# Mutational analysis of a minibinder against a Bacteroidales SGNH/GDSL hydrolase

The target is an SGNH/GDSL hydrolase family protein from Bacteroidales, and the sequence used may represent one domain of it. The binding site is formed mainly by loops that combine hydrophobic and acidic side chains.

Target sequence: MKRFFFIVLLSLAASFRLSAAEGDSLRILWIGNSYTYFHDLPQIVKDIASSQRMRLSTTTVLKGGEQLSGHLKNPRLVSLLKSGGWDYVVVQEQSTLPSLATEDVIKTTYPYAHAIDSMAKAGSPGVKVIYYMTWGHKYGTIYKTDYEPAHHYTTMQERLKTSYLEMAYKNQSWCAPVGMAWKKVRDEHPEIQLYEDDCTHPSIYGSYLAANVIFTVICQRQYQTGVKCGIADEQAELLQQTAQHTVLENLRLINIR

Starting 80-residue minibinder: SKLTPEAKAVVRRLVQEAIEDRGIPPGTKRRLMELLHAIYLSKQPPTGADADELEEIARGIRSPTIRRLIAELAALLRAQ

The predicted pose of the binder on its target:
């Protein structure tokens, strides 16, 4: 009696996984700029997903330097959100706006994140919106701001972390803590060059780390993947494990559970 | 920052231009970005050595716009 009940529960769980893998692609929409399109980050996530028997159908709305307020003026984005059928919508703000003082972020970012989130959920009632928490510039940013906390990596990262976690919480959506994983790699493995030489954009190591964080948010488990983007085995495994630990040890913080 | 307002504006413009310029050799771009942030954030006045290093970095840059901004910054630092 108890053995049959346990077998049925395991079979049901296995059937759900097999049905998803066999039936349909999961549809993912990416909204952002160069922090998303460098090294084709969406394709890295798709490849990792495929290695885990998950088929992602990727659509992107990306423009260099673009911010969420500008994306909302793009009729293609509005049409895509309204058309529905999204399983995931990944939202990435311009690199510096979420690092400003909260009184500015409330004006520049939060209303537009909310509008995108609301449209995604209206068009796709079961969608998971994922706020892609970005990372601080290598030396902070003096670009277009006199807000002193943004001038240093550590305080810039704290502002980005706060803003992205607030967006996820306020909209009842998920956060992908890329910036948290990035800080951990910076602090513990400074030999890994996470930045391009402009000290802002991701290297292949940075994009690979981001991909593993975002995929871990999607699958919500540990995994092993042979997708390494030409990164040496030891470094690729370190980046995978850092991404997985950062997500799975912080599920409540990132608004998943 | 110990920079004049004019020098601050040039530094901020240079950071933006360097980020967007794909033609700067990678090591040269890193060296420029590091120097610009160090000068901007330093609690010490800039020196003639900072201006000299900027001009040396400019020799590795093809962009006329960035070269002109570096020359302007070097002059502002020496005048300060």

The binder addresses this site with two helices. From the first, Arg12 forms a salt bridge with target Asp146, while Val15 and Gln16 rest against target Ile142 and Tyr143, respectively. From the second, Pro26, Lys29, Arg30 and Met33 meet the target's Asp197–Asp198 segment, and Glu34, His37, Tyr40 and Leu41 cover a patch comprising target Tyr139, Ile142 and His151.

All structures and binding effects described here are computed; none are measured. Each round makes one mutation in the current lead, the best design so far, and only improvements are carried forward.

## 1. Met33Lys

Once Met33Lys is made, the predicted interaction with the target is severely undermined. Binder Met33 lies against target Asp198, whereas the lysine variant cannot be placed on the target with confidence. A positive charge might seem suited to this acidic neighbour, but the result suggests that the position needs uncharged packing, perhaps because lysine is costly to withdraw from water.

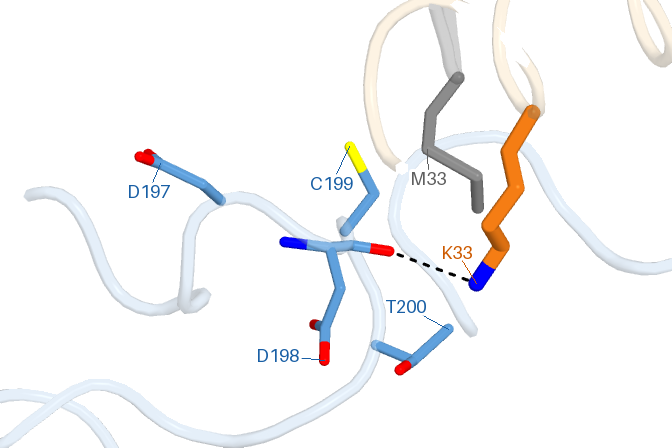
Met33Lys is shown with the old side chain in gray, the new one in orange, and target Asp197, Asp198, Cys199 and Thr200 in blue. Dashes in these pictures mark polar contacts in a single prediction; the text follows the consensus of the predictions, so the two can differ.

## 2. Arg30Lys

Were the binder to take on Arg30Lys, the expected result would be weaker binding. Arg30 forms a salt bridge with target Asp197, despite lying near the positive target Lys138. Lysine keeps no stable contact, and binder Lys29 also loses its packing against target Asp197 and Asp198. Arginine's reach and broad guanidinium group therefore appear to matter beyond its charge.

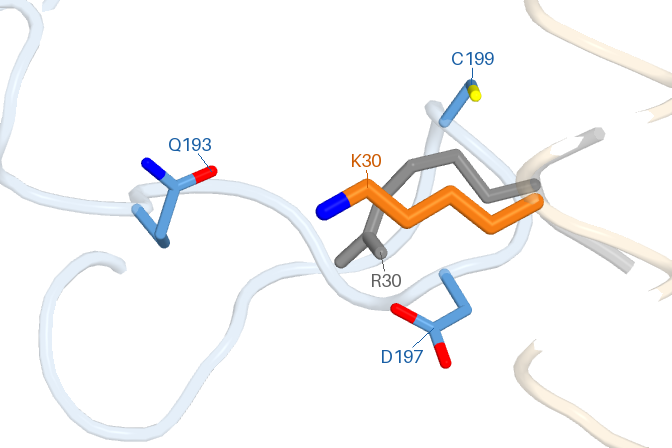
Arg30Lys is shown with target Gln193, Asp197 and Cys199.

## 3. Leu35Arg

The Leu35Arg variant outperforms the current lead in predicted binding and replaces it. Neither leucine nor arginine at this second-helix position makes a persistent contact with the target, so the contacts do not explain the gain. An indirect effect on the binder's fold or overall charge is possible.

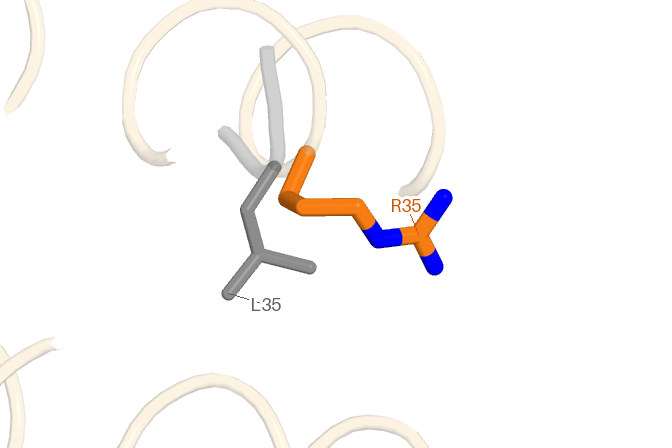
Leu35Arg is shown with no target residue near enough to be drawn.

## 4. Glu34Pro

With Glu34Pro, the complex is predicted to form about as readily as before, and the current lead keeps glutamate. Both residues rest against target Tyr139, and in the variant binder His37 gains hydrogen bonds to the backbone of target Tyr139 and His151. These may offset the strain that proline usually brings to a helix. A negative charge at position 34 appears dispensable.

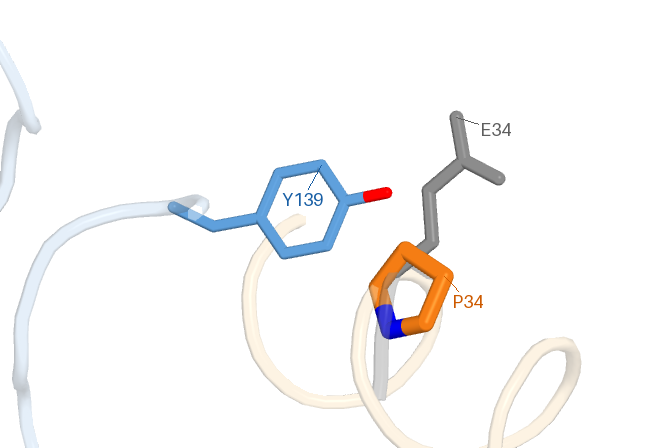
Glu34Pro is shown beside target Tyr139.

## 5. His37Phe

When His37Phe is introduced into the current lead, modelled binding declines sharply. Binder His37 sits against target Tyr139 and Ile142, but no reliable bound arrangement emerges with phenylalanine. An aromatic ring alone seems insufficient, and histidine's smaller size or polar nitrogens may suit this loop better.

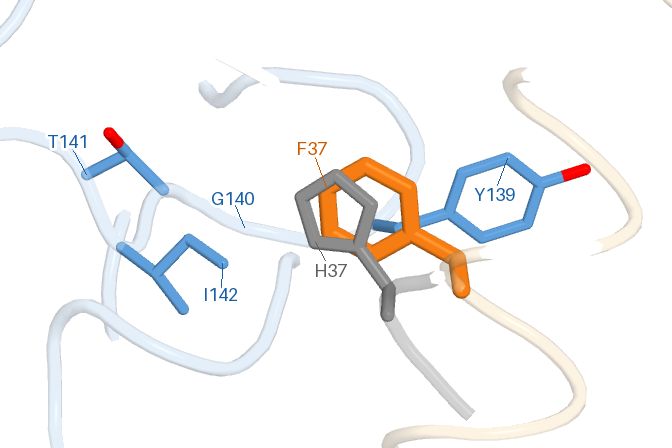
His37Phe is shown with target Tyr139, Gly140, Thr141 and Ile142.

## 6. Glu34Val

Once Glu34Val is made, the computed interaction is weakened. Valine preserves the contact with target Tyr139, and binder Arg22 gains one with target Phe38, so lost contacts cannot account for the decline. Valine branches close to the backbone, a shape that may fit poorly beside the tyrosine.

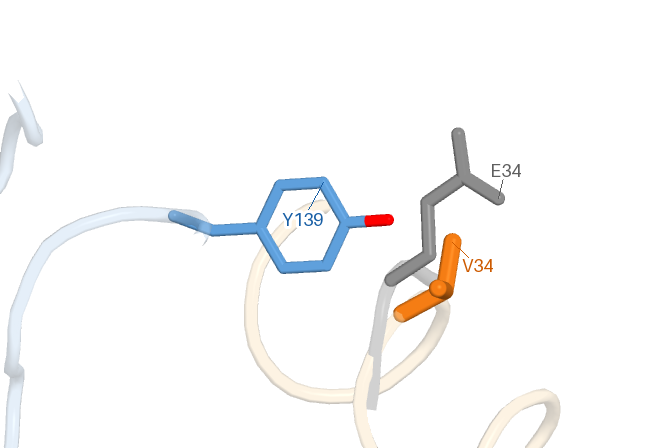
Glu34Val is shown next to target Tyr139.

## 7. Pro26His

Adopting Pro26His would be expected to reduce binding. Pro26, at the start of the binder's second helix, touches target Asp197, and histidine keeps this contact while adding a hydrogen bond to the same residue. Proline's compact, rigid ring may be worth more at this helix boundary than the added bond.

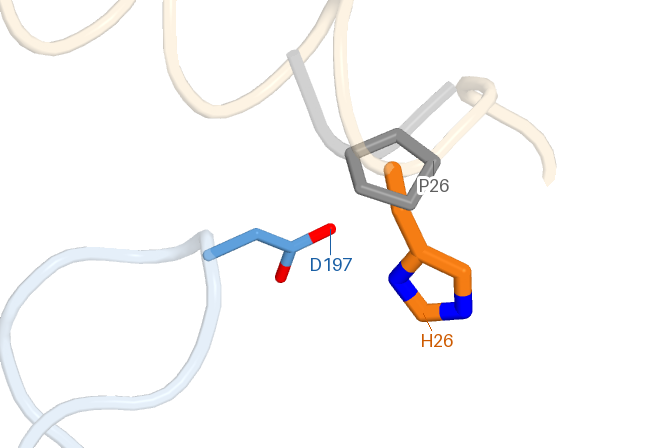
Pro26His is shown beside target Asp197.

## 8. Lys29Ile

The Lys29Ile variant underperforms the current lead in predicted binding. Isoleucine lies against target Asp197 and Asp198 just as lysine does, but carries no charge. Although Lys29 forms no defined salt bridge, its flexible, positive side chain probably complements these acidic residues better than a branched hydrocarbon.

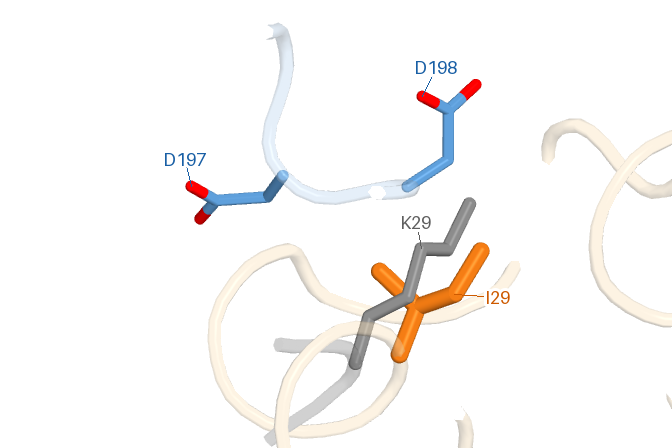
Lys29Ile is shown with target Asp197 and Asp198.

## 9. Ile19Tyr

With Ile19Tyr, the complex is predicted to form far less readily. Ile19, on the binder's first helix, only grazes target Asp198, Thr200 and His201, yet the tyrosine variant has no dependable placement on the target. Light contact need not mean spare room, and the larger, more polar side chain may crowd this loop.

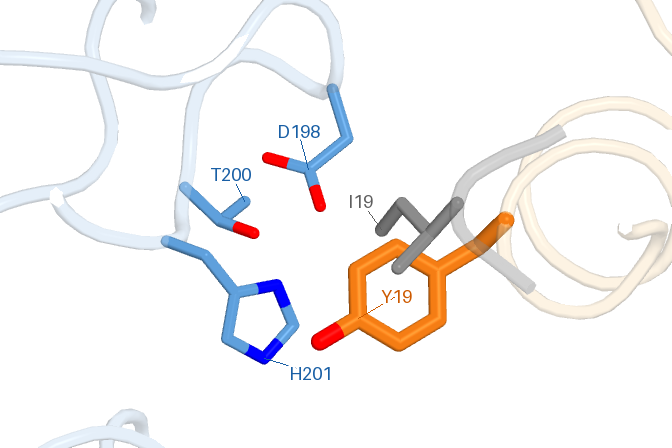
Ile19Tyr is shown with target Asp198, Thr200 and His201.

## 10. Arg12Leu

Owing to Arg12Leu, the modelled interaction is undermined. Binder Arg12 donates hydrogen bonds to the backbone of target Ile142 and Thr145 and pairs with target Asp146. Leucine offers only packing against Ile142, and binder Pro26 also loses contact with target Asp197. Hydrophobic contact apparently cannot replace this polar network.

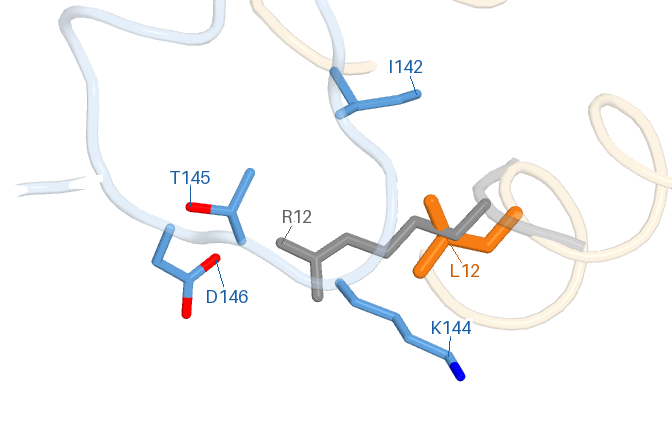
Arg12Leu is shown with target Ile142, Lys144, Thr145 and Asp146.

## 11. Tyr40Phe

When Tyr40Phe is introduced, predicted binding improves, and the mutation joins Leu35Arg in the current lead. Both rings lie against target Ile142, so the contacts alone do not distinguish them. Removing the hydroxyl may spare the cost of partly burying a polar group while preserving the aromatic surface.

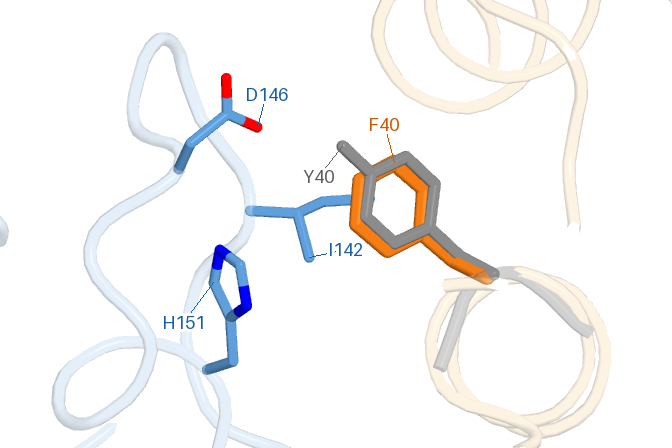
Tyr40Phe is shown with target Ile142, Asp146 and His151.

## 12. Phe40Met

Once Phe40Met is made, the computed interaction is greatly weakened. Methionine still touches target Ile142, but the surrounding interface shifts. Binder Val15 and Ile19 gain contact with target Tyr143, binder Arg30 approaches the like-charged target Lys138, and binder Arg12 loses its hydrogen bond to the backbone of target Thr145. A rigid ring may seat the binder in a way that a flexible chain cannot.

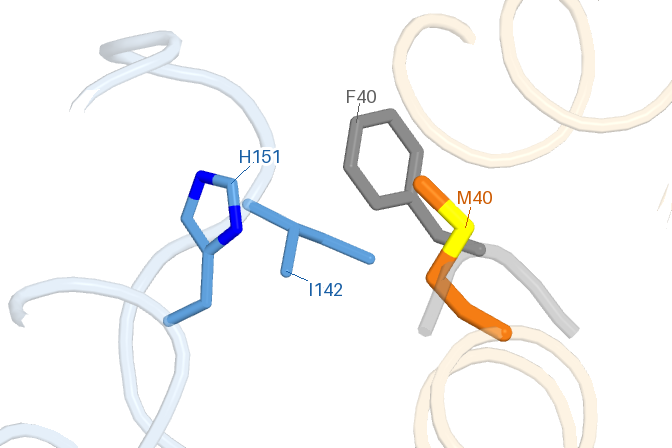
Phe40Met is shown with target Ile142 and His151.

## 13. Glu34Asp

Were the binder to take on Glu34Asp, the predicted result would be a large loss of binding. Aspartate keeps the packing against target Tyr139 and adds a hydrogen bond to it, while binder Ile19 loses contact with target Asp198. The shorter side chain may make its bond at the expense of the fit elsewhere.

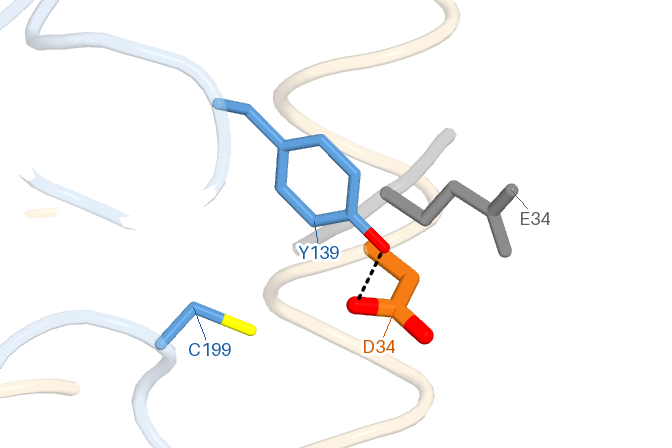
Glu34Asp is shown with target Tyr139 and Cys199.

## 14. Lys29Tyr

The Lys29Tyr variant falls far short of the current lead in modelled binding. Lysine lies along target Asp197 and Asp198, whereas tyrosine leaves the binder's position uncertain. As with isoleucine in round 8, the loss of positive charge is a plausible cause, and the bulky ring may add a steric penalty.

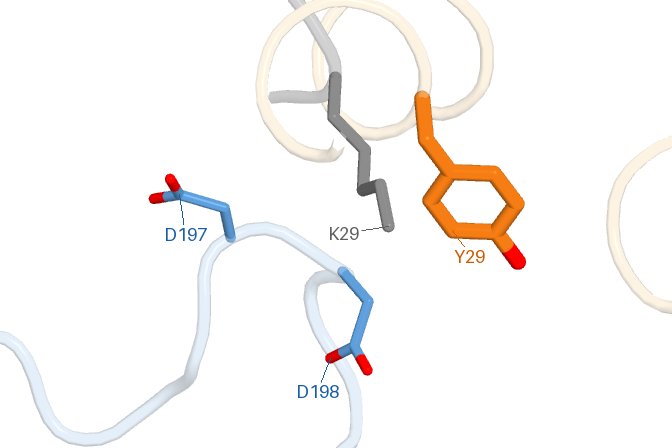
Lys29Tyr is shown beside target Asp197 and Asp198.

## 15. Glu34Ile

With Glu34Ile, the complex is expected to form much less readily. Contact with target Tyr139 persists, binder His37 gains a hydrogen bond to the backbone of target Gly140, and binder Leu41 reaches target Ile142. These contacts do not explain the loss. Together with valine, isoleucine suggests that β-branching fits poorly here, although helix propensity alone is an unlikely reason given that proline is tolerated.

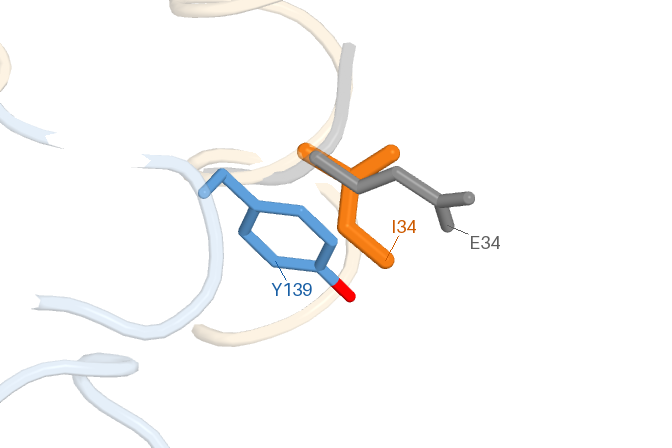
Glu34Ile is shown with target Tyr139.

## 16. Ile19Arg

Owing to Ile19Arg, the predicted interaction is severely undermined. In the current lead, Ile19 rests against target Asp198, and arginine keeps that contact without forming a salt bridge. Read alongside the tyrosine variant, this suggests that the position suits a compact, nonpolar side chain despite its acidic neighbour.

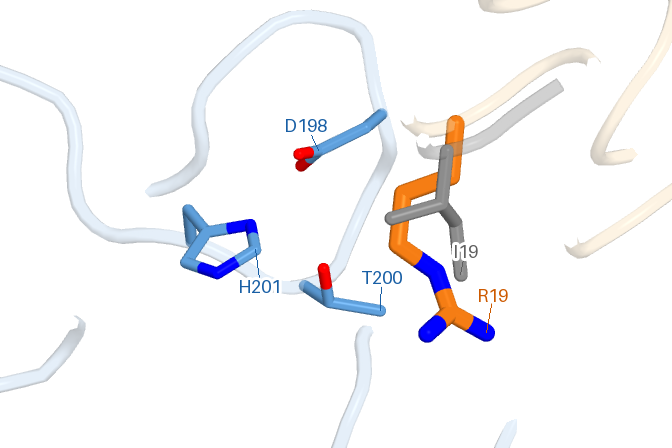
Ile19Arg is shown with target Asp198, Thr200 and His201.

## 17. His37Phe

When His37Phe is introduced into the current lead, which now carries Phe40, computed binding declines steeply, as in round 5. Histidine here contacts target Tyr139, and phenylalanine reaches target Ile142 as well. However, binder Pro26 parts from target Asp197, and binder Arg30 comes near the positive target Lys138. The larger ring may gain local packing by displacing the other end of the helix.

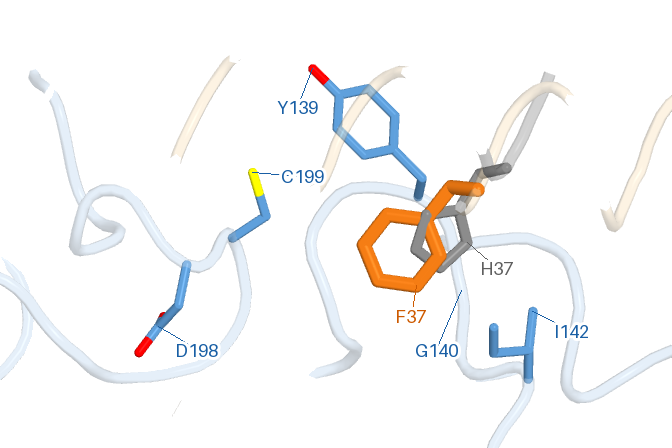
His37Phe is shown with target Tyr139, Gly140, Ile142, Asp198 and Cys199.

## 18. Leu41Lys

Once Leu41Lys is made, the predicted interaction is strengthened, and the variant becomes the current lead. Leucine simply rests against target His151. Lysine instead donates hydrogen bonds to the backbone of target Tyr139 and His151 and lies against target His152. The gain probably reflects an amine that reaches available carbonyls on a chain that still provides packing.

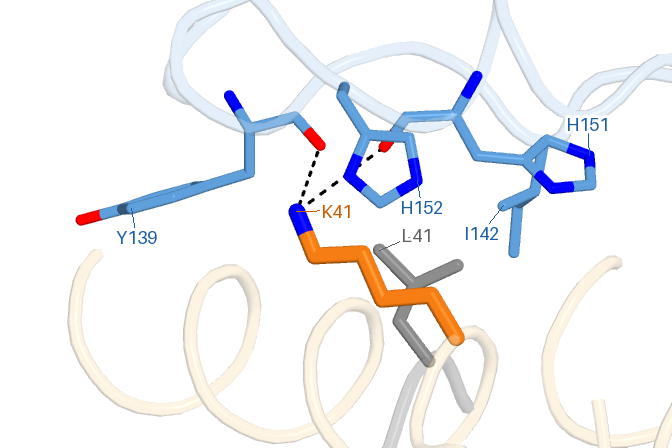
Leu41Lys is shown with target Tyr139, Ile142, His151 and His152.

## The final design and the preferences of the site

The best design carries Leu35Arg, Tyr40Phe and Leu41Lys. Its predicted binding is far better than that of the starting design, and its interface is modelled with confidence.

Final sequence: SKLTPEAKAVVRRLVQEAIEDRGIPPGTKRRLMERLHAIFKSKQPPTGADADELEEIARGIRSPTIRRLIAELAALLRAQ

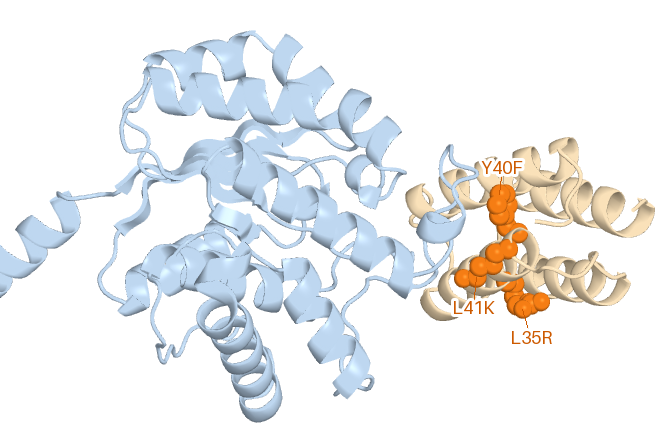
The final complex is shown with the target in pale blue, the binder in pale orange, and the side chains that differ from the start as orange spheres.

Around target Tyr139, Ile142 and His151, the predictions favor ring packing flanked by long, positive hydrogen-bond donors. Binder His37 and Phe40 provide the packing, while Arg12 and Lys41 engage the target backbone and Arg12 also pairs with target Asp146. Binder position 34 accepts glutamate or proline against Tyr139, but valine, isoleucine and aspartate are disfavored.

Along target Asp197 to Cys199, the predictions favor keeping the binder's rigid Pro26, positive Lys29 and Arg30, and nonpolar Ile19 and Met33. Arg30 lies against target Cys199 in the final model, so its value may extend beyond its initial salt bridge. Away from the contacts, arginine is preferred to leucine at binder position 35, for reasons that remain unclear.

The predictions argue against placing positive charge at binder positions 19 or 33 merely because an aspartate is nearby, and against removing it from positions 12 or 29. They also disfavor tyrosine at 19, phenylalanine at 37 and flexible methionine at 40. Added contacts often accompany weaker predicted binding at this site, so each is best judged together with its effect on the rest of the interface.